# A minibinder against a PAAR domain-containing protein

This site on a PAAR domain-containing protein asks a helical minibinder to match several kinds of chemistry at once: nonpolar side chains on helices and strands, exposed polar backbone, and scattered charges. Nothing here draws on binding measurements; every structure and effect is predicted.

Target sequence: MHYRNGREAINGDKVAQLETQSGKVTAIGTLQNATPGNDYCNGKIVVDGGQQYGPAIIIGACMCDCIHIEDLAAILEEKGLAKRPEGK

Starting binder: QSLEEIKEELLKEAKEKVKKKGKSPFLIIMFVGMYKMLKEEEKFSPEAIKFLLKGFIEEVIDN

Predicted starting complex, target first:
């Protein structure tokens, strides 16, 4: 199983799900039940809003519509959003 | 703008829009979960978190 960019998907990864057409992030959470094998999308994203919002929810996900959270951070860094200005 | 101010402003907007659009309250759980993970990862500036949360509101709640 691989993310959109070809990185190997591993259970326990922090992941972002993207909307297919716009590319906007529609969910962020923890990957579980990624199934190795053929090219079918098999994964679940666990989203935890904290105790006041109740139990965690589980969203079905296609891994080809997901990226690793570190790759999201790298994309935003390239856009100048993840960096903090030094001394300015 | 502090990260707490960003969260409070956008969470208020998200709740208002979920109610106005008749969307599922689970979308608020998704919003808060997104905020918490982005904050805890410590690789995202306040501007990046705001950008992502506004994108979620526009794509998932407003649409």
């Amino acid at each position: 199983m691989h993310y959109r960019n070809g990185r190997e998907a591993i259970n326990g990864d922090k992941v972002a799900q993207l909307e297919t057409q716009s590319g906007k992030v529609t969910a962020i959470g923890t990957l579980q039940n990624a199934t190795p094998g053929n090219d079918y999308c098999n994964g679940k994203i666990v989203v935890d809003g904290g105790q006041q919002y109740g139990p965690a929810i589980i969203i079905g996900a296609c891994m080809c519509d997901c990226i690793h959270i570190e790759d999201l951070a790298a994309i935003l860094e390239e856009k100048g959003l993840a960096k903090r200005p030094e001394g300015k | 703008q502090s990260l707490e101010e960003i969260k409070e402003e956008l969470l208020k907007e998200a709740k208002e829009k979920v109610k106005k659009k008749g969307k599922s309250p689970f979308l608020i759980i998704m919003f808060v979960g997104m905020y918490k993970m982005l904050k805890e990862e410590e690789k995202f500036s306040p501007e990046a978190i705001k950008f992502l949360l506004k994108g979620f509101i526009e794509e998932v709640i407003d649409n």

Target residues are labelled as such, and all others belong to the binder. Each round mutates the current lead, initially the starting binder.

## Around the target's helical patch

Round 1 makes S45I, F51V, L52Y and G55Y. S45 hydrogen-bonds to the backbone of target L81, F51 and L52 together cover target V25, L72, L76 and L81, and G55 grazes target K24. Carrying these mutations, the binder is predicted to bind far worse than the current lead. No reliable pose emerges, so the contacts cannot say why.

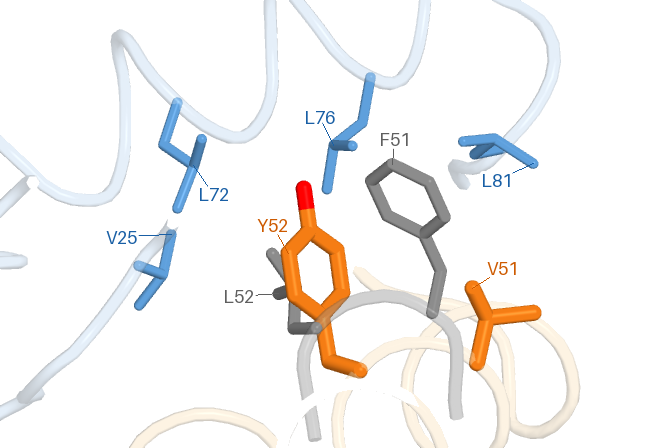
L52Y and F51V beside target V25, L72, L76 and L81, with old side chains gray, new ones orange and target residues blue. In every panel, a dashed line is a polar contact in that particular model; the text counts only contacts that most of the models share.

Round 2 makes M34R, E41N, F44Y and A48S. M34 lies on target V25, A27 and I28, and E41 pairs with target K14. F44 covers target I69, L72, A73 and L76, and A48 meets target L81. Predicted affinity afterward is sharply reduced. The binder cannot be placed reliably; putting arginine on a nonpolar surface is one possible cause.

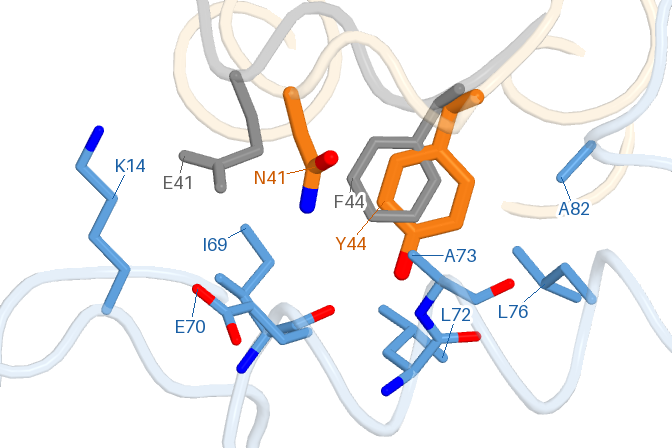
F44Y and E41N, overlaid on the earlier pose, near target K14, I69, L72 and L76.

Round 3 makes E41D, S45Y, P46Q and A48S. E41 contacts target K14 and I69, S45 and A48 meet target L81, and P46 has no steady partner. What this does to the binder is leave its computed affinity about unchanged, so the lead stays. D41 loses the salt bridge, while Y45 reaches target A82, K83 and P85 and S48 bonds backbone to backbone with target L81. Gains and losses may cancel.

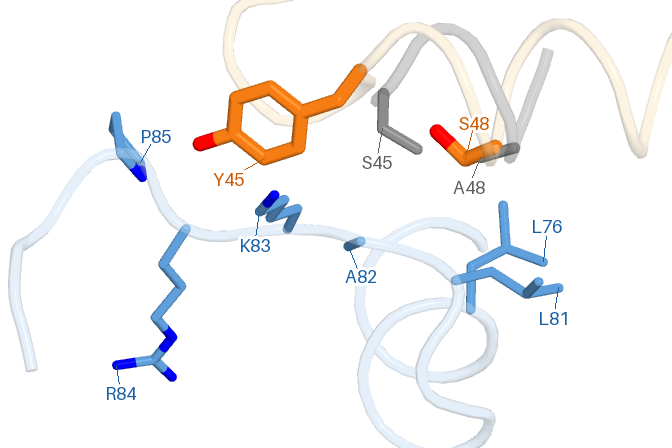
S45Y and A48S near target L81, A82, K83 and P85.

## The target's strands and flanking loops

Round 4 makes V32I, L38A and E59P. V32 touches target G49 and Y53, L38 meets target I28, and E59 hydrogen-bonds to target S22. Against the current lead, the result is predicted to be a poorer binder. I32 keeps its partners, but A38 leaves target I28 and P59 loses the hydrogen bond. Proline may also distort binder helix 3.

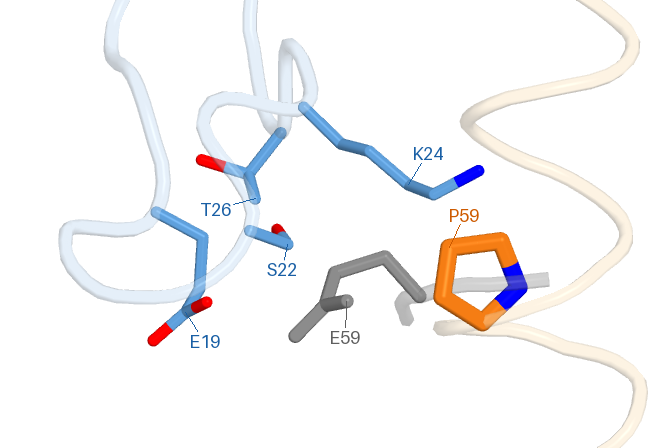
E59P near target E19, S22 and K24.

Round 5 makes L11A, I29F, G33P and E59Y. L11 grazes target Y53, I29 rests on target I57, G33 skims target V47 to G49, and E59 contacts target E19, S22 and K24. With this set, modelled binding suffers. F29 makes only light contact, Y59 lacks the hydrogen bond, and P33 presses on target G49 as V32 and K36 leave it. Proline plausibly disturbs binder helix 2.

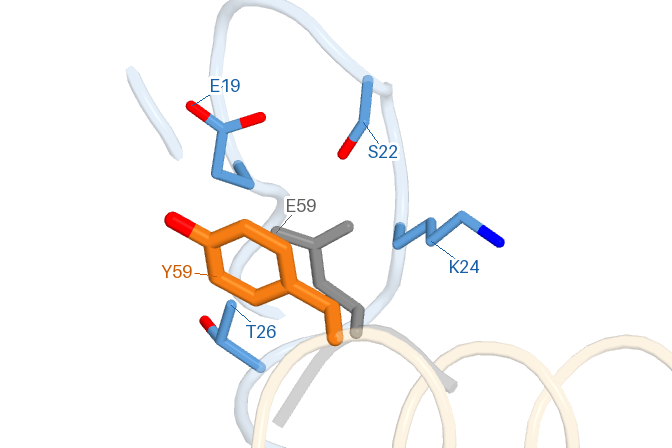
E59Y near target E19, S22, K24 and T26.

Round 6 makes F26N, M30K, E47Y and V60N. F26 and E47 brush target I57 and L81 respectively, while M30 and V60 rest on target A27 and T26. In the prediction, the combination seems to help binding, and all four mutations enter the current lead. N26 settles on target I57, K30 spans target I57 and I59, and Y47 covers target L81 and K83 to P85. Elsewhere, K15 gains target Y53 and E40 pairs with target K14. Broader packing probably contributes, since both lysine's long stem and tyrosine's ring can cover nonpolar surface.

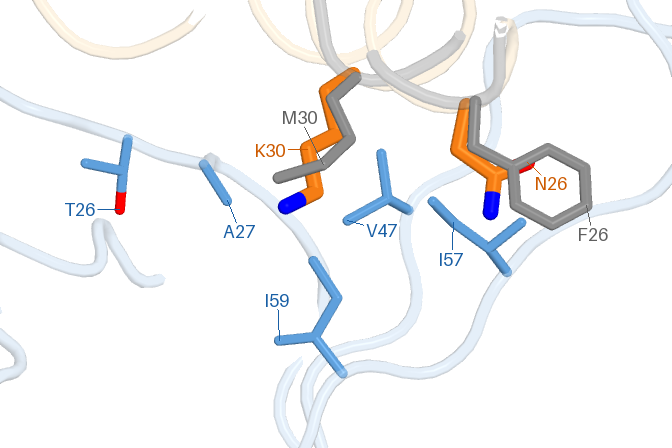
M30K and F26N near target A27, I57 and I59.

Round 7 makes I29L, K30H, V32A and M34F. I29, K30 and V32 together cover target G49, Y53, I57 and I59, and M34 lies on target V25, A27 and I28. Carrying these, the binder is impaired in predicted binding relative to the lead. Those partners remain, and H30 bonds to the backbone of target T26. However, K15, N26 and E40 lose their recent gains, suggesting a shifted fit.

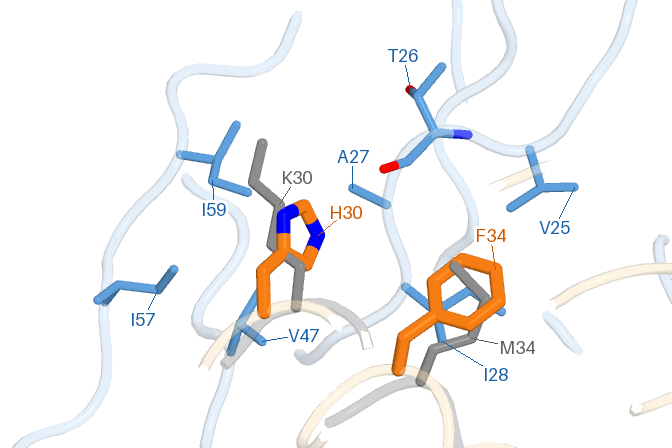
K30H and M34F near target T26, A27, I28 and I59.

## The binder's loop and adjoining helices

Round 8 makes F44L, S45M and F51I. F44 covers the target's helical patch, S45 bonds to the backbone of target A82, and F51 touches target L76 and L81. Expected affinity after these mutations is reduced. L44 keeps only target A73, I51 keeps only target L81, and M45 loses the hydrogen bond. The smaller side chains at 44 and 51 apparently lack phenylalanine's reach.

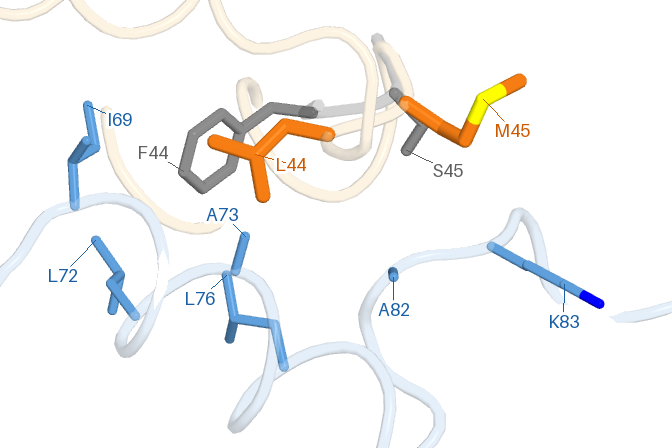
F44L and S45M near target I69, A73, L76 and A82.

Round 9 makes M37K, Y47E and F56E. M37 lies on target K14, I28 and G29, Y47 on the target loop around R84, and F56 on target T26. What these do is lower computed affinity greatly. K37 adds a hydrogen bond to target T30 and E56 retains its partner, but E47 loses the loop. Removing aromatic packing and placing a positive charge beside target K14 may both be costly.

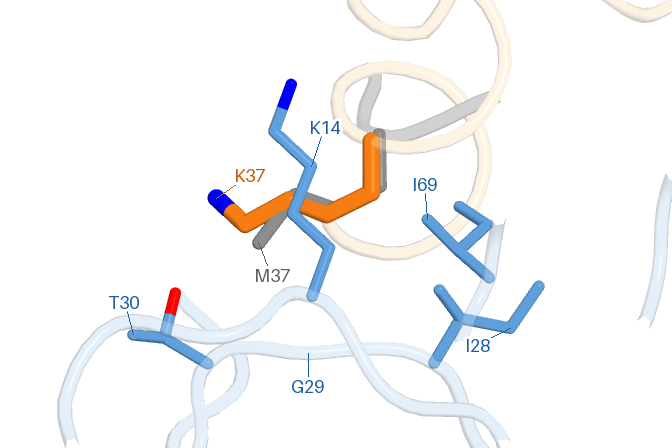
M37K near target K14, I28, G29 and T30.

Round 10 makes V32D, F44V and F56Q. V32 meets target G49 and Y53, F44 the helical patch, and F56 target T26. Against the current lead, this is predicted to leave a much poorer binder. Q56 gains a backbone hydrogen bond, but V44 reaches only target A73. D32 stays in valine's place, where its charge probably pays a penalty for shedding water.

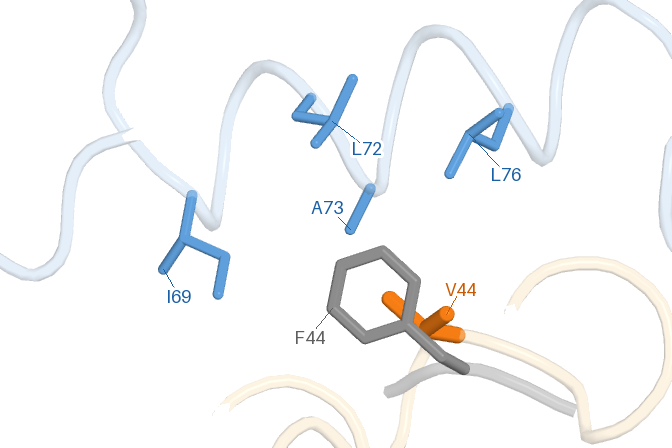
F44V near target I69, L72, A73 and L76.

Round 11 makes M34Y, S45M and Y47Q. M34 covers target V25, A27 and I28, while S45 and Y47 hold the target loop from L81 to P85. Here, modelled binding suffers badly. Y34 bonds to the backbone of target T26, but M45 has no steady partner and Q47 keeps only target L81. A loosened hold on that loop is a likely contributor.

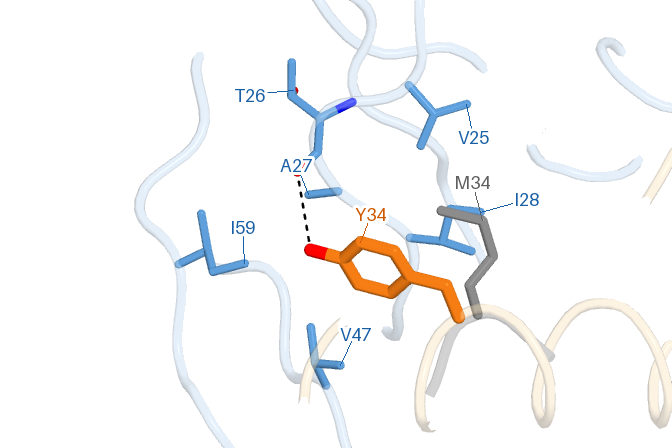
M34Y near target V25, T26, A27 and I28.

## Binder helix 2 and its neighbours

Round 12 makes I29W, G33E, K36H and E59K. I29 rests on target Y53 and I57, G33 and K36 skim the area around target D48, and E59 sits near the like charge of target E19. The set appears to hurt predicted binding severely. K59 forms a salt bridge with target E19 and W29 keeps its partners, but E33 presses on target V47 and D48. Crowding and repulsion there may outweigh the new bridge.

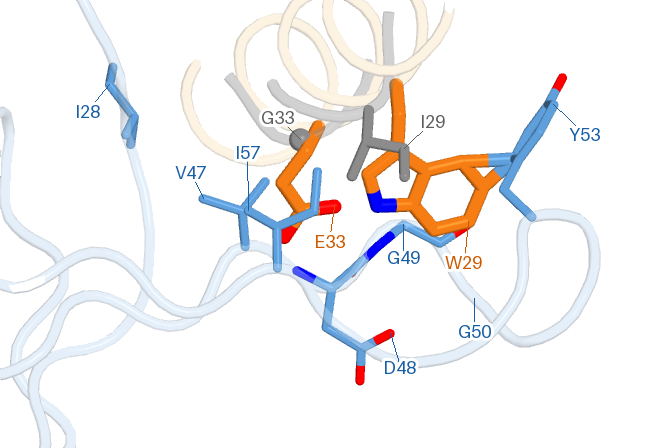
I29W and G33E near target V47, D48, Y53 and I57.

Round 13 makes K36H, F44Y and F56V. K36 brushes target D48 to G50, F44 covers the helical patch, and F56 meets target T26. Carrying these, the binder is expected to bind less well than the lead. Y44 keeps the patch and bonds to the backbone of target I69 and A73. Meanwhile H36 disengages, V56 makes only glancing contact and E41 loses its salt bridge, which may together explain the decline.

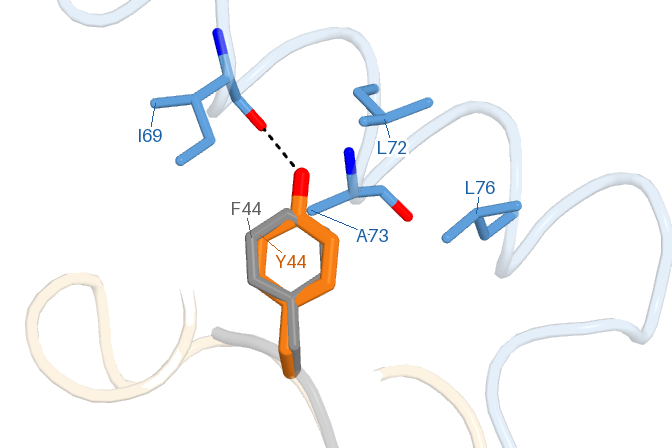
F44Y near target I69, L72, A73 and L76.

Round 14 makes K15P, I29T, K36E and L38K. K15 hydrogen-bonds to target Y53, I29 touches target Y53 and I57, K36 grazes target D48, and L38 meets target I28. Predicted affinity afterward is greatly reduced. There is no dependable pose to inspect, though a helix-breaking proline and polar replacements for nonpolar contacts are plausible causes.

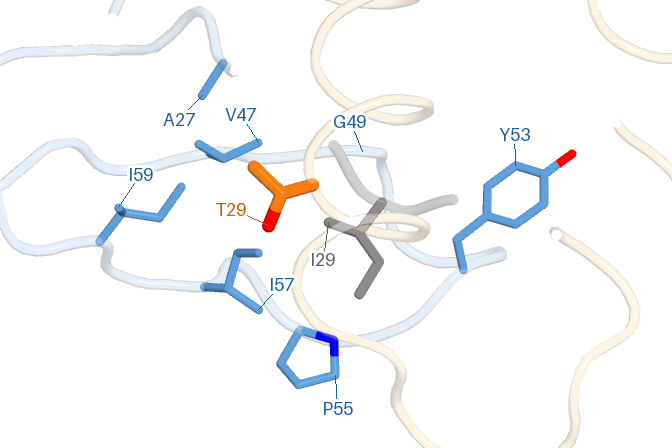
I29T, overlaid on the earlier pose, near target V47, Y53 and I57.

Round 15 makes M34T, M37I and A48E. M34 and M37 flank target I28, while A48 only grazes target L76, L81 and A82. What this does is raise computed affinity, and all three mutations join the current lead. T34 hydrogen-bonds to the backbone of target I28, and I37 keeps methionine's partners. E48 lies against the residues alanine grazed and bonds to the backbone of target A82. These gains seem to outweigh the loss of the E40 and E41 salt bridges to target K14.

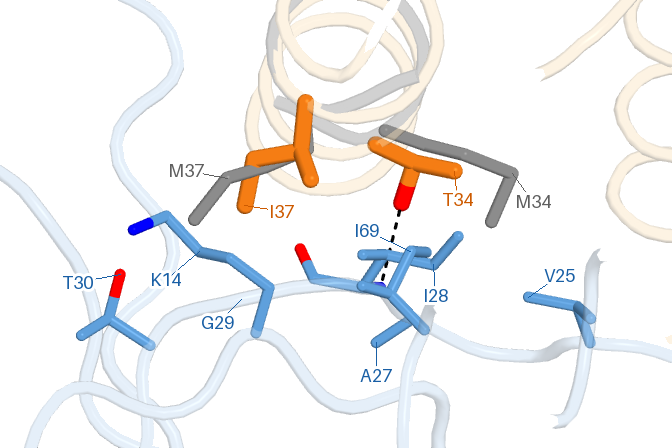
M37I and M34T near target K14, A27, I28 and G29.

Round 16 makes N26F, T34M and G55W. N26 touches target I57, T34 bonds to target I28, and G55 grazes target K24. Against the current lead, the variant is predicted to be a poorer binder. F26 keeps its partner and M34 loses the backbone bond. W55 meets target G23 and K24, while E58 loses its salt bridge to the latter. Either polar loss could contribute.

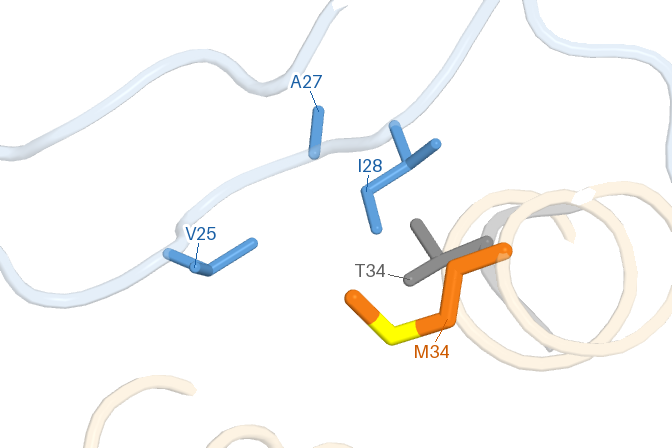
T34M near target V25, A27 and I28.

## The whole interface

The best design by prediction comes from round 15 and carries F26N, M30K, M34T, M37I, E47Y, A48E and V60N.

Final binder: QSLEEIKEELLKEAKEKVKKKGKSPNLIIKFVGTYKILKEEEKFSPYEIKFLLKGFIEENIDN

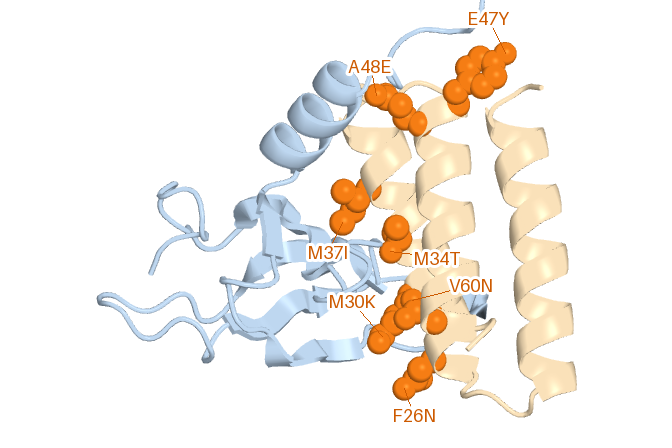
The final complex, with the target pale blue, the binder pale orange and side chains changed from the start as orange spheres.

Because mutations come in groups, preferences at single positions are inferences. The predictions favor nonpolar side chains at binder positions 29, 32, 37 and 38, facing target Y53, I57 and I28, with N26 and K30 extending the packing around target I57. They favor aromatic rings at 44 on the helical patch, at 47 and 51 on the target loop beyond it, and at 56 on target T26. Polar residues suit 34 and 48, where threonine and glutamate combine packing with hydrogen bonds to the target's backbone.

The predictions disfavor shrinking those aromatics, putting proline within helices, enlarging G33, and adding charge at 32, 34, 37 or 38. They also caution against accepting a new hydrogen bond or salt bridge without checking what packing is lost elsewhere.